# Substitutions in a nanobody directed at an OmpA family protein

The target is an OmpA family protein from Alteromonadales, possibly a single domain of it: MNHLTETSSVLNFYPQAQAKVVGHTDSTGSALYNQNLSEHRAQAVVNKLIELGATPTQLEWKGEGESQPVADNNTAEGRAKNRRVEITIPSFQHQE

The starting binder is a nanobody (VHH): EVQLVESGGGLVQAGGSLRLSCVASGITLKKRLNAWYRQPPGNERDWVATILGDHTTYADSVKGRFTVSRDNAKNTLYLQMNSLEPEDTATYYCWDNKDKIWGQGTLVTVSS

Structure prediction before any mutation:
């Protein structure tokens, strides 16, 4: 069962839904390097979602570089958690 | 002002080829997520092809016949359409993800 396949299916079932794909890094390396890396990570996920059937108009993407940690960058475990891509589908409104 | 302007549409016989162009102004297309869509007469707008980075993706109905590309020096997105069929008849639109901008469209008519 592929999480990205499920995401693409949800987007197709709810045409007004939007998915936001955000890439992140740990704090190792320069901010510029990490910005580019986070963008590349987000792009790879977007490309995969489109291959799995997601409609490009329902997708947004960005990289946040190292600026949005979720764990301690001073530990190897925390850095691994920060190296991530987050996919969210914010609440959408069904319009009559 | 930000604009996308399509051109290259027209009437073509089945089996023929066309190349559509989409010239951008006010934005730079390099590295953006751009797409071609088409709207057959009386139907909804359907996805055709996408380019993001060096990666291209195609709808099953056009795979092997259509090729999307981007010329960064000319700030232009292209759609090469080969082996055209009557069901390819539609208004073709280019689209930019970042600014959510559509072009005005260019009509392609494929006769049998």
């Amino acid at each position: 069962m592929n999480h990205l396949t499920e995401t693409s299916s949800v987007l197709n079932f709810y045409p007004q839904a939007q998915a936001k794909v955000v890439g992140h890094t740990d704090s190792t390396g320069s901010a510029l390097y990490n910005q580019n890396l986070s963008e590349h990570r987000a792009q790879a996920v977007v490309n995969k979602l489109i291959e799995l059937g997601a409609t490009p108009t329902q997708l947004e993407w960005k990289g946040e570089g190292e600026s949005q940690p979720v764990a301690d960058n001073n530990t190897a475990e925390g850095r691994a958690k920060n190296r991530r891509v987050e996919i969210t589908i914010p609440s959408f409104q069904h319009q009559e | 002002e930000v604009q996308l302007v399509e051109s290259g549409g027209g009437l073509v016989q089945a089996g023929g080829s066309l190349r559509l162009s989409c010239v951008a102004s006010g934005i730079t297309l390099k590295k953006r997520l751009n797409a071609w869509y088409r709207q057959p007469p009386g139907n909804e707008r359907d996805w055709v092809a996408t380019i993001l980075g060096d990666h291209t993706t195609y709808a099953d109905s056009v795979k092997g016949r259509f090729t999307v590309s981007r010329d960064n020096a000319k700030n232009t997105l292209y759609l090469q359409m080969n082996s055209l069929e009557p069901e390819d008849t539609a208004t073709y639109y280019c689209w930019d993800n970042k600014d959510k901008i559509w072009g005005q469209g260019t009509l392609v008519t494929v006769s049998s």

Residues are numbered sequentially along each chain, not by an antibody scheme. The site on the target has a helical part (N36, E39, H40, Q43, A44, V46, N47, I50, E51), a loop (T55, P56, T57) and a strand (L59, E60, W61). At the start, the binder's CDR2 faces the helix, its CDR3 meets the loop and strand, and its framework residues Y37, W47 and W102 also reach the loop.

Every structure and binding change described here is computed, not measured. Each mutant is built from and compared with the template, meaning the best design so far. Substitutions always refer to the binder.

## H55F

Looking at H55F, the predicted effect on binding is about neutral. In CDR2, histidine lies against target N47 and hydrogen-bonds to E51. Phenylalanine gives up that bond but spreads over target H40, Q43, A44 and N47.

Elsewhere, binder K31 gains a salt bridge to target E39, and binder T57 a hydrogen bond to target N47. Binder L52 loses touch with N47, and Y37 and W102 leave the target's T57. Gains and losses appear to cancel, and the template stays.

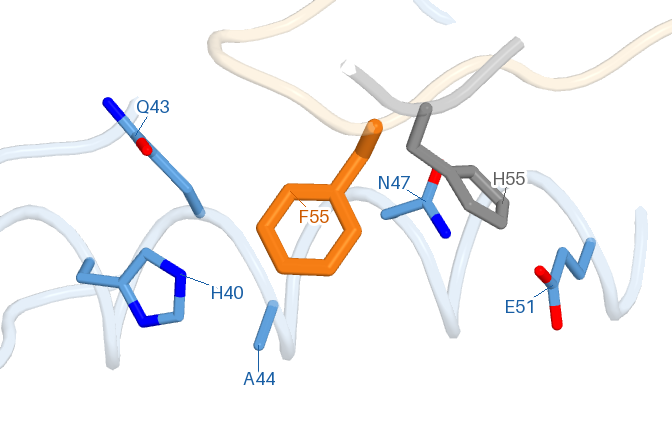
H55F beside target H40, Q43, A44, N47 and E51, with the old side chain gray, the new one orange and target residues blue. Throughout, dashed lines are the polar contacts of just the one model drawn; the discussion ignores those that don't recur across predictions.

## W95N

With W95N, the predicted interaction is severely undermined. The CDR3 tryptophan rests on target P56 and T57, whereas the asparagine mutant cannot be placed reliably on the target. A small polar amide probably cannot replace the broad surface that an indole offers to a proline ring.

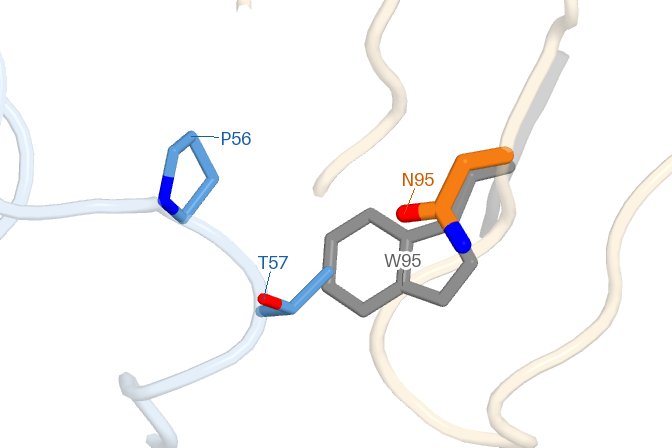
W95N beside target P56 and T57.

## N97K

Set against the template, N97K is predicted to bind far less well. This CDR3 asparagine hydrogen-bonds to the backbone of target L59, and with lysine no dependable complex emerges. Backbone groups demand precise geometry from a partner, which a short amide may supply more readily than a long, flexible, charged chain.

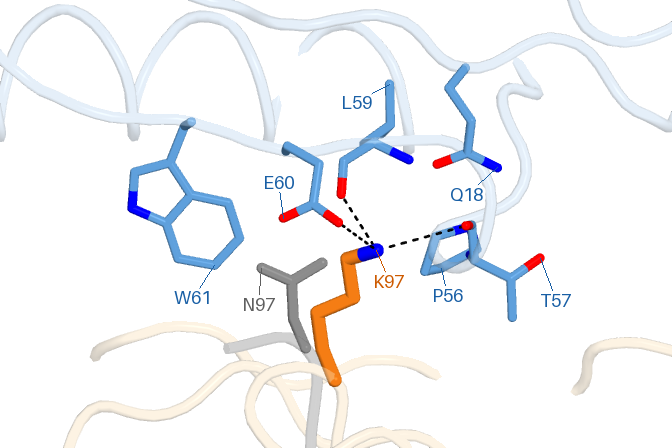
N97K beside target Q18, P56, T57, L59, E60 and W61.

## L52I/H55F

For L52I/H55F, the computed effect on binding is favorable. In CDR2, isoleucine keeps leucine's contacts with target Q43, V46, N47 and W61, while phenylalanine again trades the bond to E51 for broader coverage of the helix. As before, binder K31 pairs with target E39, binder T57 bonds to target N47, and Y37 and W102 leave the target loop.

Since H55F alone is neutral, isoleucine seems to make the difference, at least alongside phenylalanine. Its branch near the backbone may help it hold the contact with N47 that leucine loses in the single mutant. This pair becomes the template.

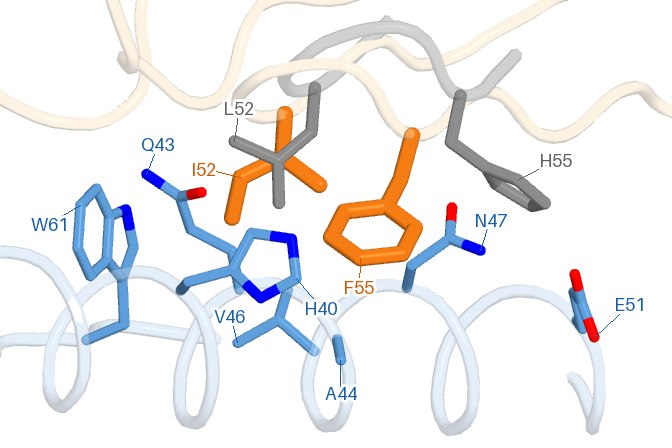
L52I/H55F beside target H40, Q43, A44, V46, N47, E51 and W61.

## F55I

Carrying F55I, the binder is expected to bind much worse than the template. Phenylalanine covers target H40, Q43, A44 and N47, but the model finds no convincing arrangement with isoleucine. Both are hydrophobic, so the size and flatness of the ring probably matter on this stretch of helix.

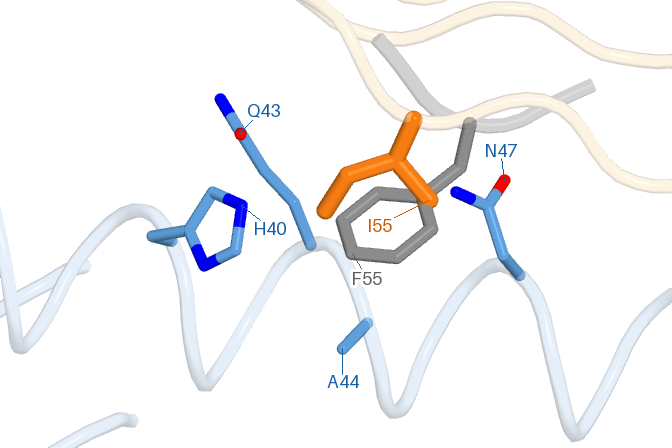
F55I beside target H40, Q43, A44 and N47.

## G53E

Predicted binding strength for G53E is lower than for the template. The CDR2 glycine only grazes target Q43, and glutamate makes fuller contact with it but finds no charged partner. An unpaired charge at the interface, or the loss of glycine's backbone freedom, may cost more than the contact returns.

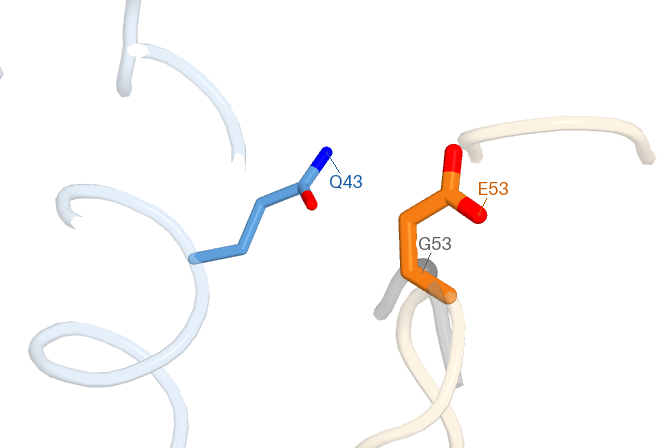
G53E beside target Q43.

## D99S

For D99S, the predicted binding verdict is favorable. Neither aspartate nor serine at this CDR3 position touches the target consistently, so contacts do not explain the gain. One possibility is that removing a negative charge helps next to binder K100, which pairs with the target's acidic E60. S99 joins the template.

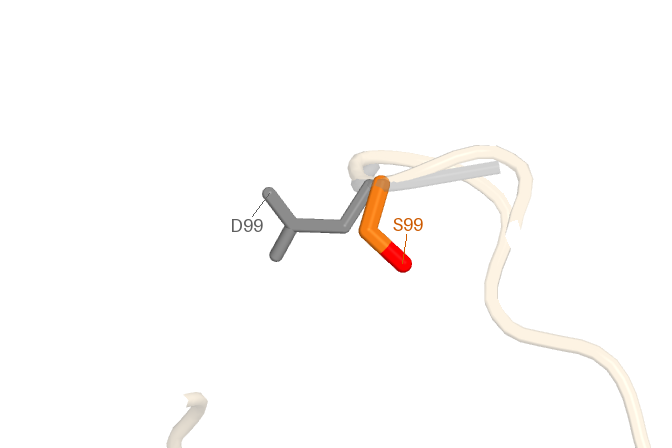
D99S, with no target residue near enough to be drawn.

## T57V

The modelled interaction is essentially undisturbed by T57V. In CDR2, the binder's threonine hydrogen-bonds to target N47 and leans on I50 and E51. Valine has nearly the same shape and touches the same residues, but has no hydroxyl. The bond therefore looks dispensable, and the template is unchanged.

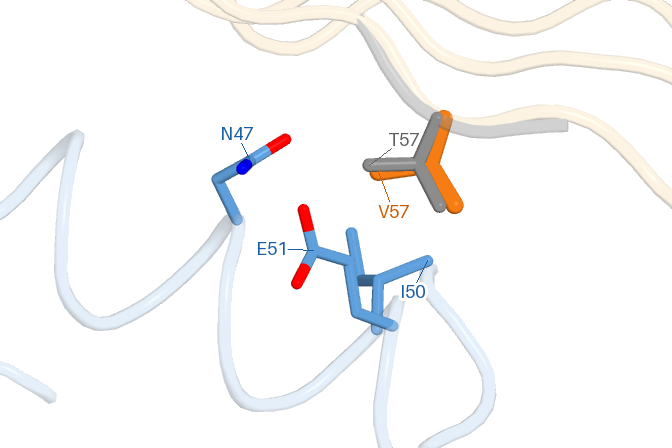
T57V beside target N47, I50 and E51.

## G53F/F55L

When G53F/F55L is compared with the template, its predicted binding is far inferior. The new ring at 53 reaches target H40 and Q43, while leucine at 55 keeps only N47 from the patch that phenylalanine covered. Binder Y37 and W102 return to the target's T57.

Moving the ring along CDR2 evidently does not preserve its value. Both positions also fare poorly when changed singly to other residues, so the blame cannot be assigned to just one.

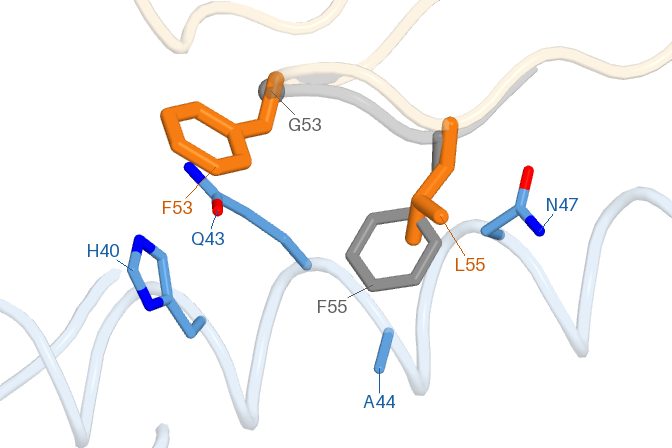
G53F/F55L beside target H40, Q43, A44 and N47.

## I52L/F55H

The computed effect of I52L/F55H, which restores the starting CDR2, is strongly unfavorable. Leucine touches the same target residues as isoleucine, while histidine withdraws from H40, Q43 and A44 and regains its bond to E51. Hydrogen bonds from binder K31 to target N36 and from binder T57 to target N47 disappear.

Binder Y37 and W102 again meet the target loop. This suggests that the CDR2 pair influences how the whole nanobody sits.

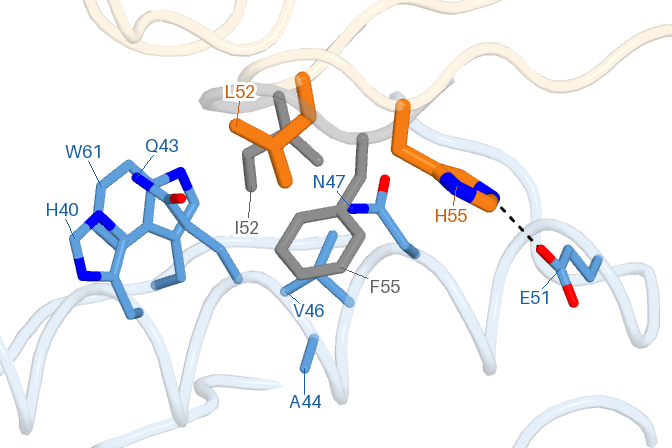
I52L/F55H beside target H40, Q43, A44, V46, N47, E51 and W61.

## I52F/K100P

With I52F/K100P, the binder is predicted to bind far worse than the template. Phenylalanine at 52 keeps target Q43, V46 and W61 but loses N47. In CDR3, proline removes the salt bridge to target E60 and makes no lasting contact of its own. Binder Y37 and W102 regain the target's T57, to no apparent benefit.

An oversized ring, a lost charge pair or a constrained CDR3 backbone could each contribute, and this mutant does not separate them.

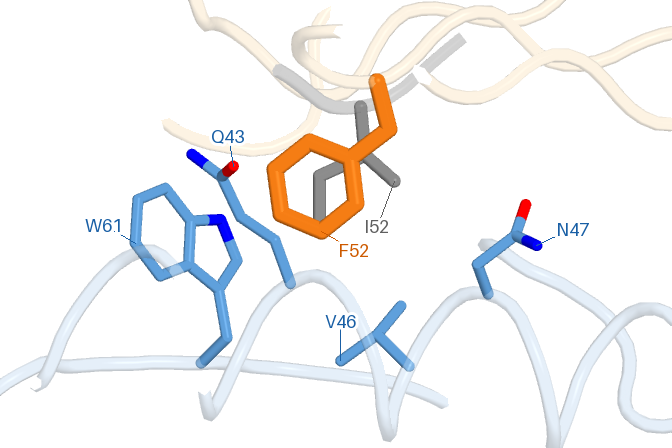
I52F beside target Q43, V46, N47 and W61.

## I52N

Expected binding strength for I52N is well below that of the template. Asparagine stays against target Q43 and hydrogen-bonds to its backbone and to W61, but gives up isoleucine's packing with V46, N47 and W61. Binder Y37 and W102 once more touch the target loop.

The likely lesson is that new hydrogen bonds do not repay lost nonpolar contact in a spot lined by valine and tryptophan.

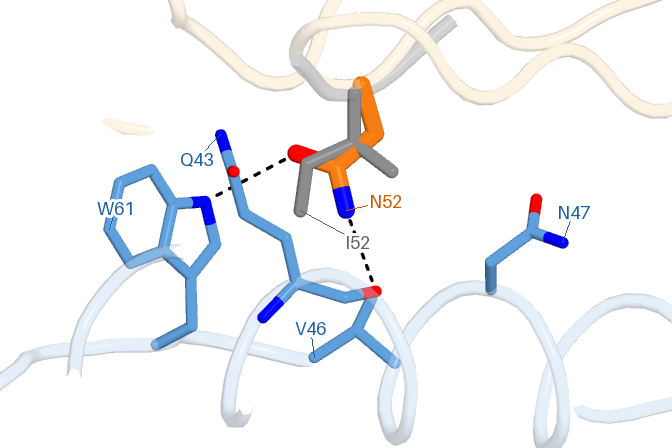
I52N beside target Q43, V46, N47 and W61.

## T57S

Looking at T57S, the prediction for binding is roughly neutral. Serine keeps the hydrogen bond to target N47 and loses threonine's contact with I50 and E51. This complements the valine mutant, since either the bond or the packing can go at little apparent cost. The template retains threonine.

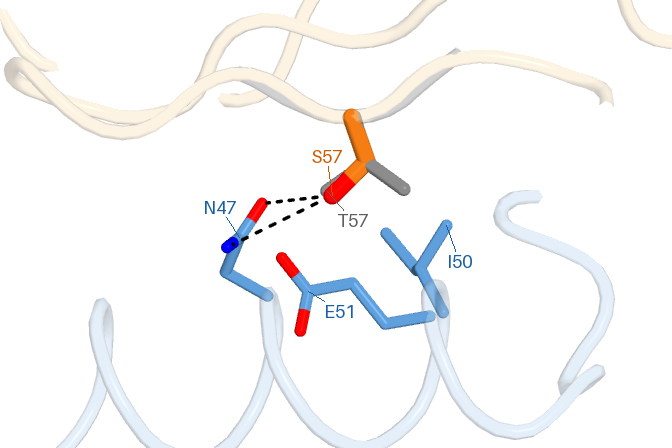
T57S beside target N47, I50 and E51.

## T57A

Through T57A, the predicted interaction is reinforced. Alanine drops the side-chain hydrogen bond and only brushes target N47, I50 and E51. However, the backbone of binder T56 now bonds to target N47, and binder T50 reaches target P56.

A residue that is both small and nonpolar may let CDR2 settle more closely. Valine keeps threonine's bulk and serine still engages N47, which could explain why neither helps. A57 enters the template.

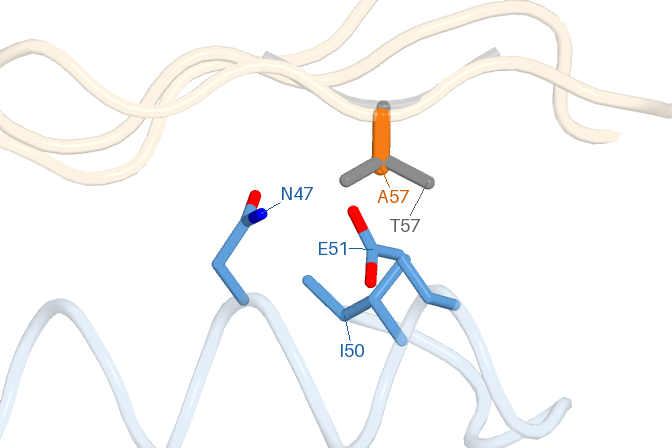
T57A beside target N47, I50 and E51.

## I52L/F55H with A57

Set against the alanine-bearing template, I52L/F55H is predicted to be greatly inferior in binding. Leucine again matches isoleucine's contacts, and histidine touches and hydrogen-bonds to target N47 while leaving H40, Q43 and A44 uncovered. The backbone bond from binder T56 to N47 is lost, and Y37 returns to the target's T57. Alanine thus does not appear to substitute for the I52/F55 pair.

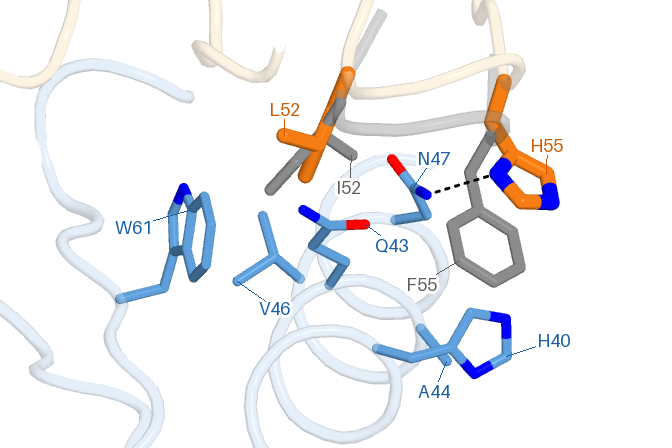
I52L/F55H beside target H40, Q43, A44, V46, N47 and W61.

## F55H/A57T

For F55H/A57T, the modelled effect on binding is very unfavorable. Histidine contacts only target N47, and threonine resumes its bond to N47 and its contact with I50 and E51. The links from binder T56 to target N47 and from binder T50 to target P56 both vanish.

Restoring threonine should forfeit alanine's gain, and the narrower footprint at 55 probably adds to the loss. I52 is still present, so it is not enough to protect the interface.

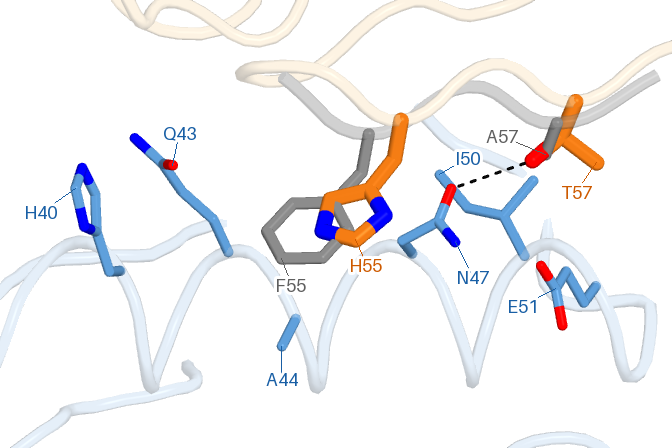
F55H/A57T beside target H40, Q43, A44, N47, I50 and E51.

## The resulting design

The best design overall carries L52I/H55F/T57A/D99S. Its interface is modelled with confidence, and it is predicted to bind far better than the starting nanobody.

Its sequence is: EVQLVESGGGLVQAGGSLRLSCVASGITLKKRLNAWYRQPPGNERDWVATIIGDFTAYADSVKGRFTVSRDNAKNTLYLQMNSLEPEDTATYYCWDNKSKIWGQGTLVTVSS

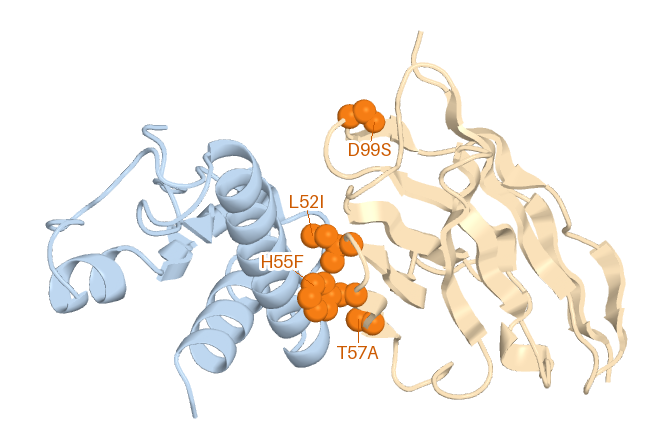
The whole final complex, with the target pale blue, the binder pale orange and side chains that differ from the start as orange spheres.

## What this target wants from a binder

Along the target helix, the predictions favor isoleucine at binder position 52, against V46 and W61, together with phenylalanine at 55, across H40, Q43, A44 and N47. They prefer glycine at 53 and alanine at 57, where a small nonpolar residue seems to let the neighboring backbone bond to target N47. Binder K31 adds polar links to target N36, E39 and Q43, while binder W47 and T50 cover target I50 and P56, although these binder positions are not varied.

At the target loop and strand, the predictions favor the large ring of binder W95 over P56 and T57, and the short amide of binder N97 at the L59 backbone. Binder K100 pairs with target E60, though its value is never isolated, and serine is preferred to aspartate at 99.

The changes to avoid, by these predictions, are a polar residue at 52, an aliphatic one at 55, glutamate at 53, a small polar residue at 95 and lysine at 97. Extra contacts alone are a poor guide, since the framework contacts of Y37 and W102 with the target loop reappear in several mutants predicted to bind much worse.